Side-chain swaps in a minibinder against an LTXXQ motif family protein

The target, an LTXXQ motif family protein from Alphaproteobacteria, or possibly one domain of it: MTRSPERQALLFRMEEARRQTQRQLDMIDRQITAKMTALVPSLGRRRSGYRRGKPPAPEAFLARYRSSLAAITAERQPEIDALARKLTRQEAAIAAFQARPEFNASARGPERECRHHRRERSAP

The starting binder, 67 residues long: PDERRDREDAEHIMRVAFRLVDRFRETGDPGDARAVRFLIGVLIDAFGIDEDDPAIRRIMRILEEFA

This is the structural model for those sequences.
């Protein structure tokens, strides 16, 4: 029984936690997109003058779209920032764990290092 | 100017267009189809996305199928 199975189990848990954090970020992105999707019909419609019901020029639509997206994103920005920092810490912790010498040494395995049998091979 | 922001904006508009066309497929709401056509126009005219872009072609194909 070596430490390798326990180390792999811990790595799996660390990676699962990272994936959960990423899923939370992805969910917020989908929620922002859903809000923009619901808003687009009103952004693409003129309400005054002879052009009511017609779409605005592309640049005017883009300005309204960008303004709305910025406002909606700002509502969620504190959550996004906190999750992004958490994700960065999780990725750094995983990288540090995988770089530890005990983990790498275990990967080289005793099976490649047959002890007394090397003497049978006439170890010089 | 700000090519990175424009690229990010175009990508987000594309994601919204895919959600709207999916909603149109589910509901048949002509307002959703109209909004999708408008977004495609913005992507082409304001962002210079190629009319033959695979994503745009797919969206337009869905619109034509259910129109």
């Amino acid at each position: 029984m070596t430490r390798s199975p326990e180390r792999q189990a811990l790595l799996f848990r660390m990676e699962e936690a990272r994936r959960q954090t990423q899923r939370q970020l992805d969910m917020i992105d989908r929620q922002i997109t859903a809000k923009m999707t619901a808003l687009v019909p009103s952004l693409g419609r003129r309400r005054s003058g002879y052009r009511r019901g017609k779409p605005p020029a592309p640049e005017a639509f883009l300005a309204r779209y960008r303004s709305s997206l910025a406002a909606i994103t700002a509502e969620r920005q504190p959550e996004i920032d906190a999750l992004a920092r958490k994700l960065t810490r999780q990725e750094a912790a995983i990288a540090a764990f995988q770089a530890r010498p005990e983990f790498n040494a275990s990967a080289r395995g005793p099976e490649r290092e047959c002890r007394h049998h090397r003497r049978e091979r006439s170890a010089p | 100017p700000d090519e990175r922001r424009d690229r990010e904006d175009a990508e987000h508009i594309m994601r919204v267009a895919f959600r709207l066309v999916d909603r149109f497929r589910e509901t048949g709401d002509p307002g959703d189809a109209r909004a999708v056509r408008f977004l495609i126009g913005v992507l082409i005219d304001a962002f210079g996305i190629d009319e033959d872009d695979p994503a745009i072609r797919r969206i337009m194909r869905i619109l034509e199928e259910f129109a």

The site is mostly helical. One side runs from target Asp29 to Gly44 and includes Thr33, Met36, Thr37 and Val40. On the other, target loop residues Pro55 and Pro56 lead into a helix bearing Pro58, Phe61, Leu62, Tyr65, Arg66 and Leu69. The binder meets this surface with its first helix (positions 5 to 23 below) and its second (positions 34 to 47).

All structures here are models, and all effects on binding are computed from them, not measured. Each variant is made from, and compared with, the template, the best design so far. Swaps are always in the binder, and target residues are marked as such.

The first variant combines Asp6 to Lys, Ile13 to Met and Leu20 to Val. Predicted binding is much weaker, and the binder has no reliable pose. In the template, Asp6 forms a salt bridge with target Arg66, Ile13 rests against target Tyr65, and Leu20 covers target Thr37 and Val40. Lysine could turn attraction into repulsion, and valine may be too short to reach its partners.

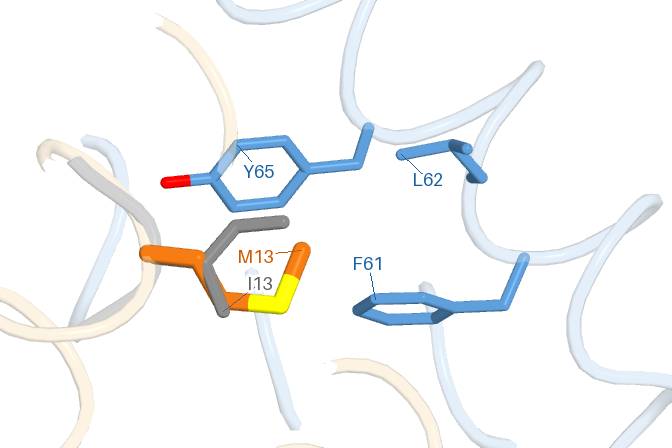
Ile13 to Met, laid onto the template's pose, with the old side chain gray, the new one orange, and target Phe61, Leu62 and Tyr65 blue. Each close-up shows one of several predicted models, with close polar atoms joined by dashes; the text follows the consensus of the predictions, so the two can differ.

His12 to Tyr with Asp45 to Val ranks far worse, leaving the binder's placement uncertain. His12 hydrogen-bonds to target Thr33 and Tyr65 and lies against target Met36 and Leu69, whereas Asp45 only grazes target Pro58. Position 12 is the likelier cause, since tyrosine is larger and cannot reproduce the bonding geometry of histidine's two ring nitrogens.

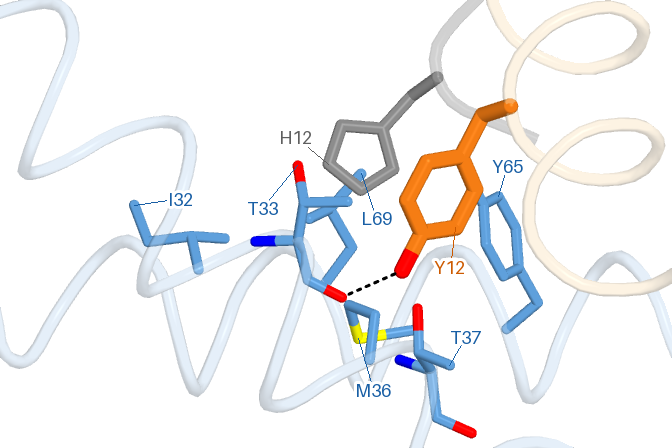
His12 to Tyr among target Thr33, Met36, Tyr65 and Leu69.

With Arg5 to His, Asp6 to Phe and Val16 to His, predicted binding is sharply reduced and no convincing complex emerges. Arg5 has no steady partner to lose, but phenylalanine cannot keep the salt bridge to target Arg66. Histidine may also be too bulky and polar for the spot where Val16 meets target Thr37.

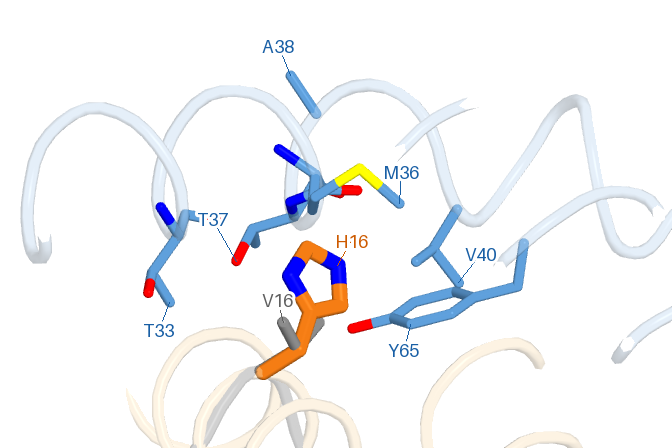
Val16 to His, overlaid on the template's pose near target Met36, Thr37 and Tyr65.

The set Arg5 to Glu, Phe38 to Thr and Phe47 to Glu is predicted to be very damaging. In the template, Phe38 spreads over target Gly44, Pro55, Pro56 and Phe61, and Phe47 leans on target Leu62. There is no dependable new pose to inspect, but replacing both rings with polar groups probably strips much of the second helix's hydrophobic contact.

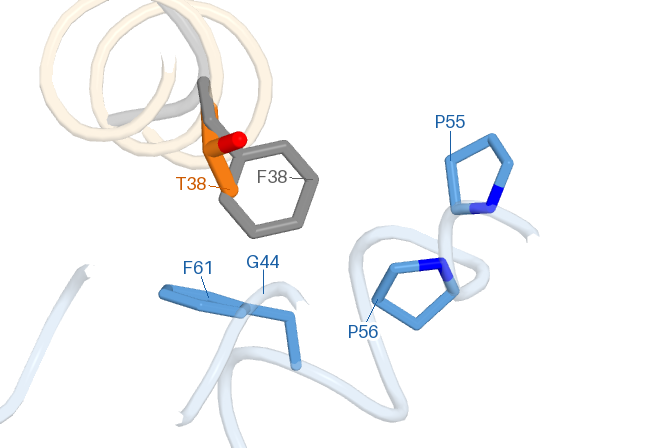
Phe38 to Thr beside target Gly44, Pro55, Pro56 and Phe61.

Val16 to Met, Arg19 to Pro and Arg23 to Leu together rank far worse, with no settled binding mode. Val16 and Arg19 originally touch target Thr37 and Thr33 respectively, while Arg23 hardly reaches the target. Proline lacks the backbone amide hydrogen that a helix relies on, so it may distort the first helix, obscuring the effect of the other swaps.

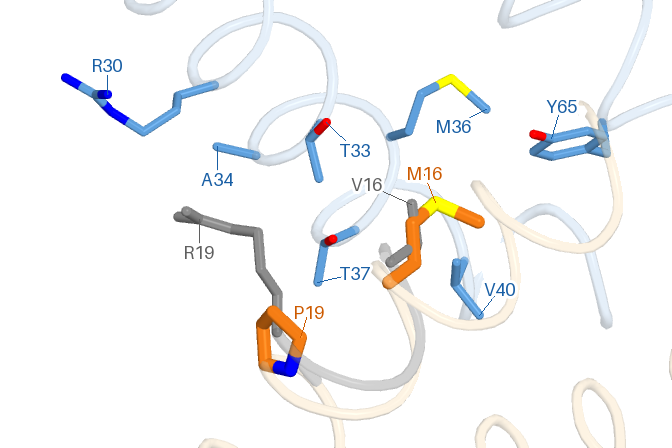
Val16 to Met and Arg19 to Pro, facing target Thr33, Met36 and Thr37.

Pairing Val16 to Trp with Val42 to Met makes predicted binding much weaker. Val16 sits against target Thr37, and Val42 against target Pro58 and Phe61. Both replacements are larger and might hold the helices off the surface, though the new complex is too uncertain to show this.

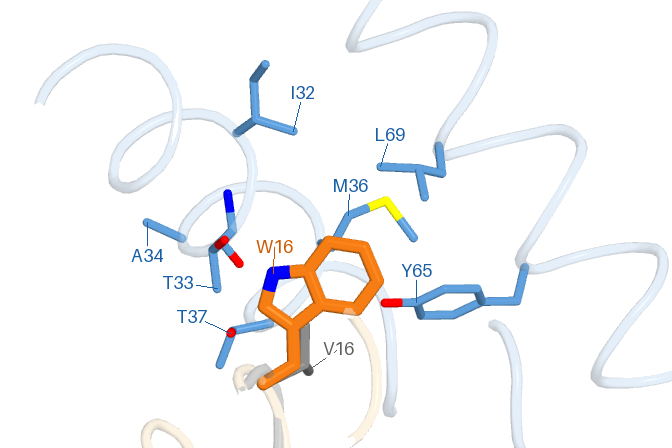
Val16 to Trp, placed on the template's pose by target Thr33, Met36, Thr37 and Tyr65.

For Val16 to Glu with Arg23 to Tyr, predicted binding is greatly reduced and the pose is unresolved. Arg23 only brushes target Thr37, Ala38 and Pro41. Val16 is more closely packed, and a glutamate there would probably shed water without finding a compensating positive charge.

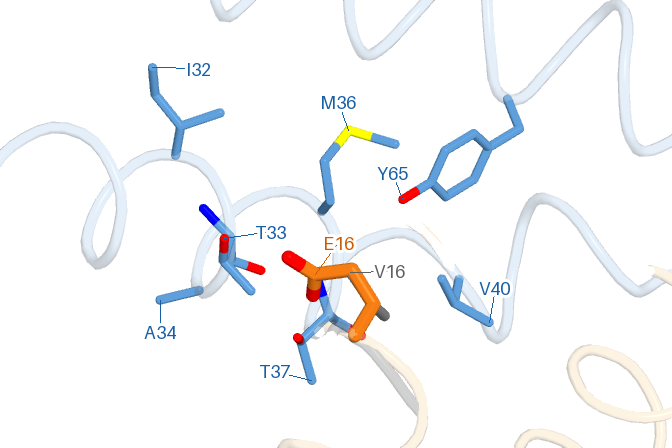
Val16 to Glu, superimposed on the template's pose with target Met36, Thr37 and Val40.

A variant carrying Leu20 to Val, Leu39 to Phe and Val42 to Ala ranks far worse and cannot be placed reliably. The three original side chains collectively cover target Thr37, Val40, Pro58 and Phe61. All remain hydrophobic, but two shrink and one grows, suggesting that this patch is sensitive to shape.

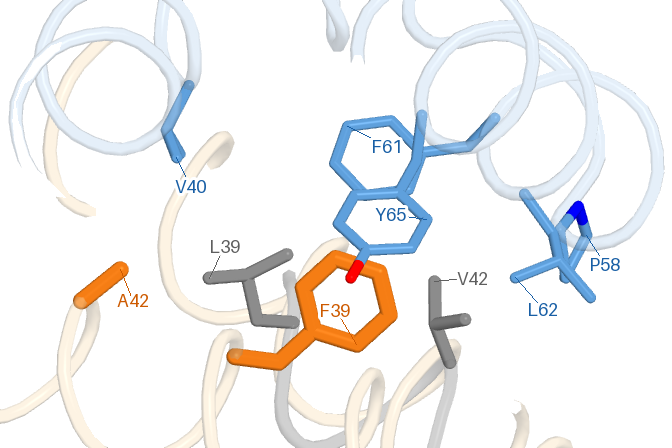
Leu39 to Phe and Val42 to Ala, opposite target Val40, Pro58 and Phe61.

Asp9 to Asn with Phe38 to Leu gives much weaker predicted binding, without a trustworthy pose. Asp9 both lies against target Arg66 and forms a salt bridge with it, and asparagine keeps the size but loses the charge. Leucine offers less surface to the target loop prolines. Either could contribute, and this variant does not separate them.

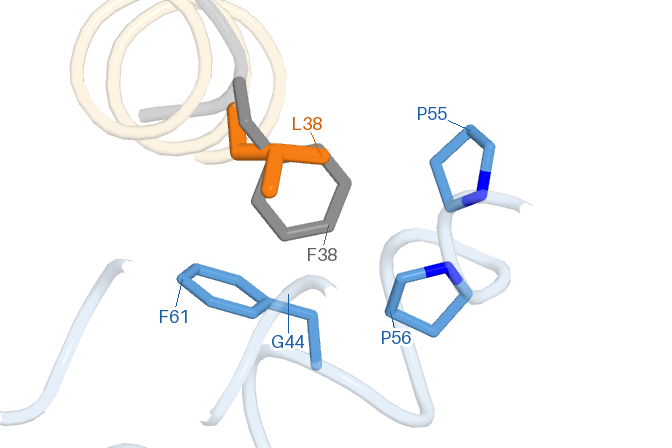
Phe38 to Leu near target Gly44, Pro55, Pro56 and Phe61.

Combining Asp6 to Ser and Leu39 to Gln is predicted to be highly damaging, and no clear interface results. Serine gives up the charge pairing with target Arg66. Glutamine puts an amide where leucine meets target Val40 and Phe61, whose nonpolar side chains are unlikely to satisfy it.

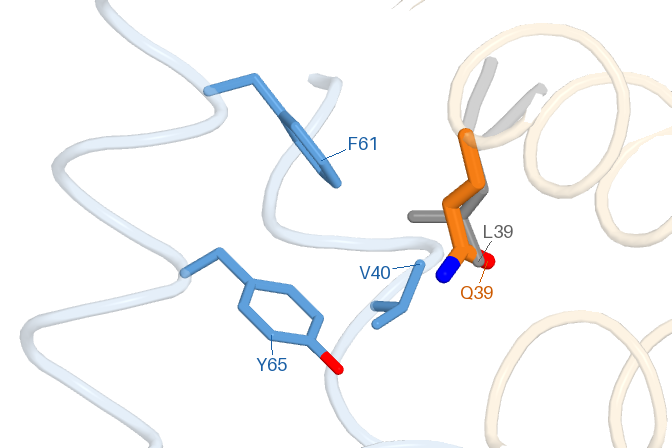
Leu39 to Gln with target Val40, Phe61 and Tyr65.

After Arg5 to Val and His12 to Thr, the design ranks far worse and its docking is uncertain. Of the two original residues, only His12 has steady contacts. Threonine can hydrogen-bond, but is probably too short to link target Thr33 and Tyr65.

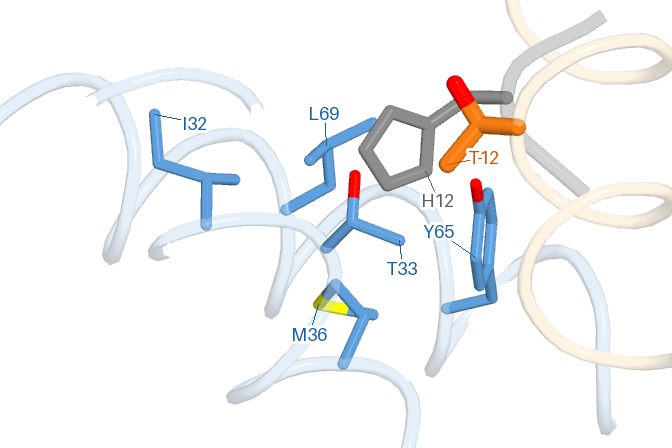
His12 to Thr amid target Thr33, Met36, Tyr65 and Leu69.

Arg5 to Lys, His12 to Asn and Phe47 to Ile leave predicted binding greatly reduced, with no well-defined pose. Asparagine mimics some of histidine's polarity but lacks the ring that meets target Met36 and Leu69. Isoleucine, branched close to the backbone, may also fit poorly against target Leu62.

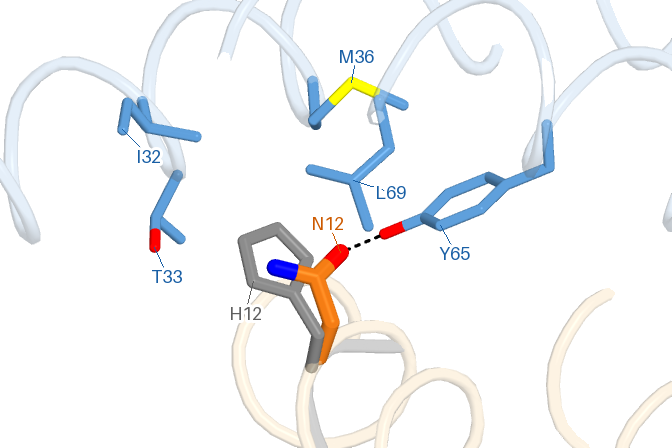
His12 to Asn, surrounded by target Thr33, Met36, Tyr65 and Leu69.

With Arg5 to Glu, Val16 to Ser and Phe38 to Glu, predicted binding is weaker, so the starting design remains the template. Position 5 still has no steady partner. Ser16 trades packing against target Thr37 for a hydrogen bond to target Tyr65, and His12 gains a backbone hydrogen bond to that tyrosine. Glu38 only skims target Gly44, Pro56 and Phe61. The added hydrogen bonds apparently do not repay the lost nonpolar contact.

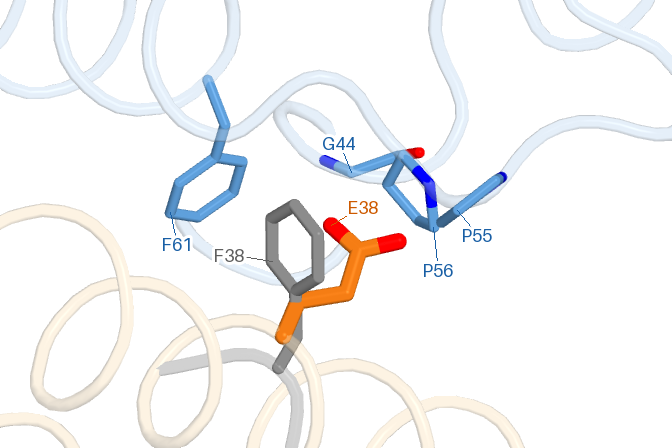
Phe38 to Glu next to target Gly44, Pro55, Pro56 and Phe61.

With Ile13 to Met, Arg34 to Met and Phe38 to Leu, predicted binding is improved, and this variant becomes the template. Met13 keeps the contact with target Tyr65, which binder Leu39 now also reaches. Met34 lightly touches target Pro55, where arginine had no steady contact. Leu38 stays against target Gly44 and Phe61 but loses the packing with the prolines. No single swap can be credited. Met13 and Leu38 each appeared in a much poorer variant, which turns suspicion toward their companions there: Lys6 or Val20, and Asn9.

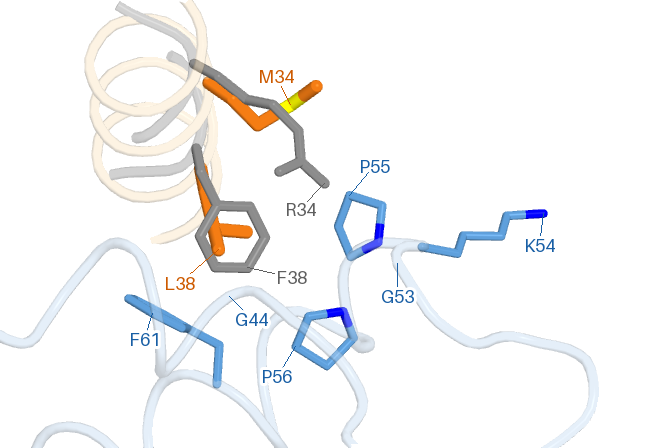
Phe38 to Leu and Arg34 to Met, by target Gly44, Pro55, Pro56 and Phe61.

Arg19 to Asn with Phe47 to Leu ranks better, and both swaps are carried forward. In the template, Arg19 lies across target Thr33 and Thr37. The shorter Asn19 keeps the latter contact and adds a hydrogen bond to it, a natural pairing of amide and threonine. Leu47 retains the contact with target Leu62. Elsewhere, Arg5, Val16 and Asp45 gain packing against target Arg66, Met36 and Pro58 respectively, so closer overall seating may contribute.

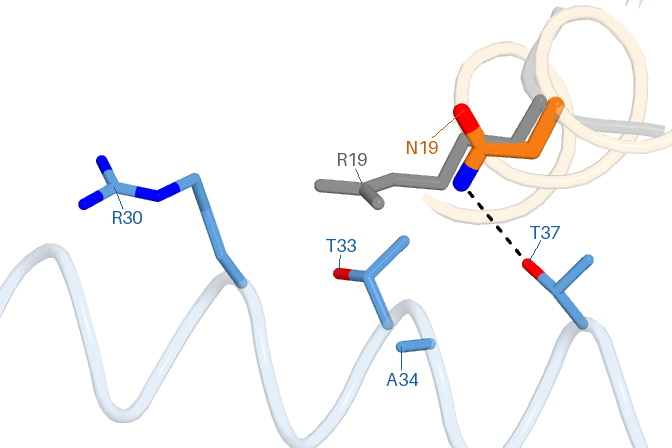
Arg19 to Asn alongside target Arg30, Thr33, Ala34 and Thr37.

Met34 to Asp, Ala35 to Gly and Val42 to Thr make predicted binding stronger, and all three join the template. Position 34 has no steady contact on either side of this comparison. Gly35 gives up alanine's packing against target Pro41 and just grazes target Val40. Thr42, similar in shape to valine, keeps target Phe61 and Leu62 but loses Pro58, while binder Ala46 gains contact with target Glu59. These contacts do not clearly explain the gain.

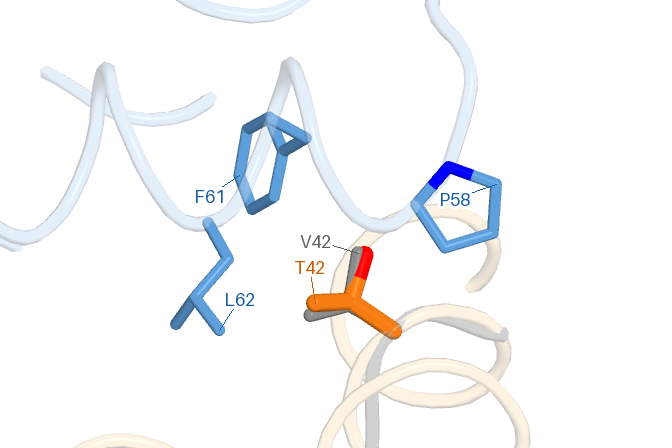
Val42 to Thr against target Pro58, Phe61 and Leu62.

That variant is the best overall, ranking far better than the start, with a confidently predicted interface. It carries Met13, Asn19, Asp34, Gly35, Leu38, Thr42 and Leu47.

Its sequence: PDERRDREDAEHMMRVAFNLVDRFRETGDPGDADGVRLLIGTLIDALGIDEDDPAIRRIMRILEEFA

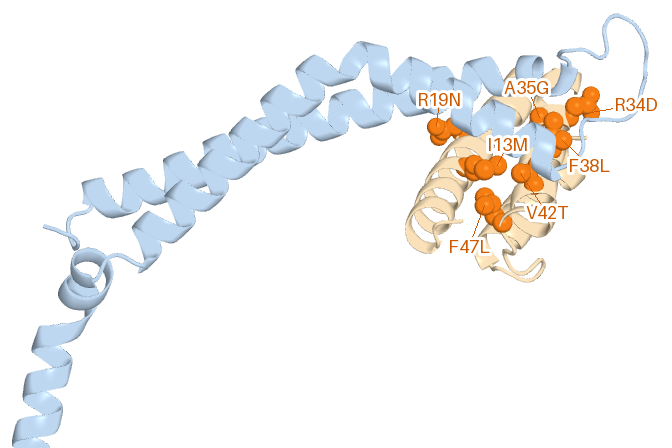
The whole final complex, with the target pale blue, the binder pale orange, and side chains that differ from the start as orange spheres.

The predictions favor a first helix that matches the target's polar groups closely. That means acidic Asp6 and Asp9 facing target Arg66, His12 linking target Thr33 and Tyr65, and a short hydrogen-bonding residue such as Asn19 at target Thr37. Arg15 pairs with target Asp29 but was never varied. Arg5 sits near target Arg66 despite the like charge, and its value is unresolved.

They also favor moderately sized side chains for packing: Met13 against target Tyr65, compact Val16 against target Met36 and Thr37, and Leu20 over target Thr37 and Val40. On the second helix, Leu38, Leu39, Thr42 and Leu47 cover the patch around target Phe61 and Leu62, with no aromatic ring required at 38 or 47.

Because every swap came with others, the cautions are inferences. The predictions argue against removing the negative charges at 6 and 9, replacing His12, enlarging Val16 or making it polar, shortening Leu20, putting proline within the first helix, and placing polar or charged side chains at 38, 39 or 47.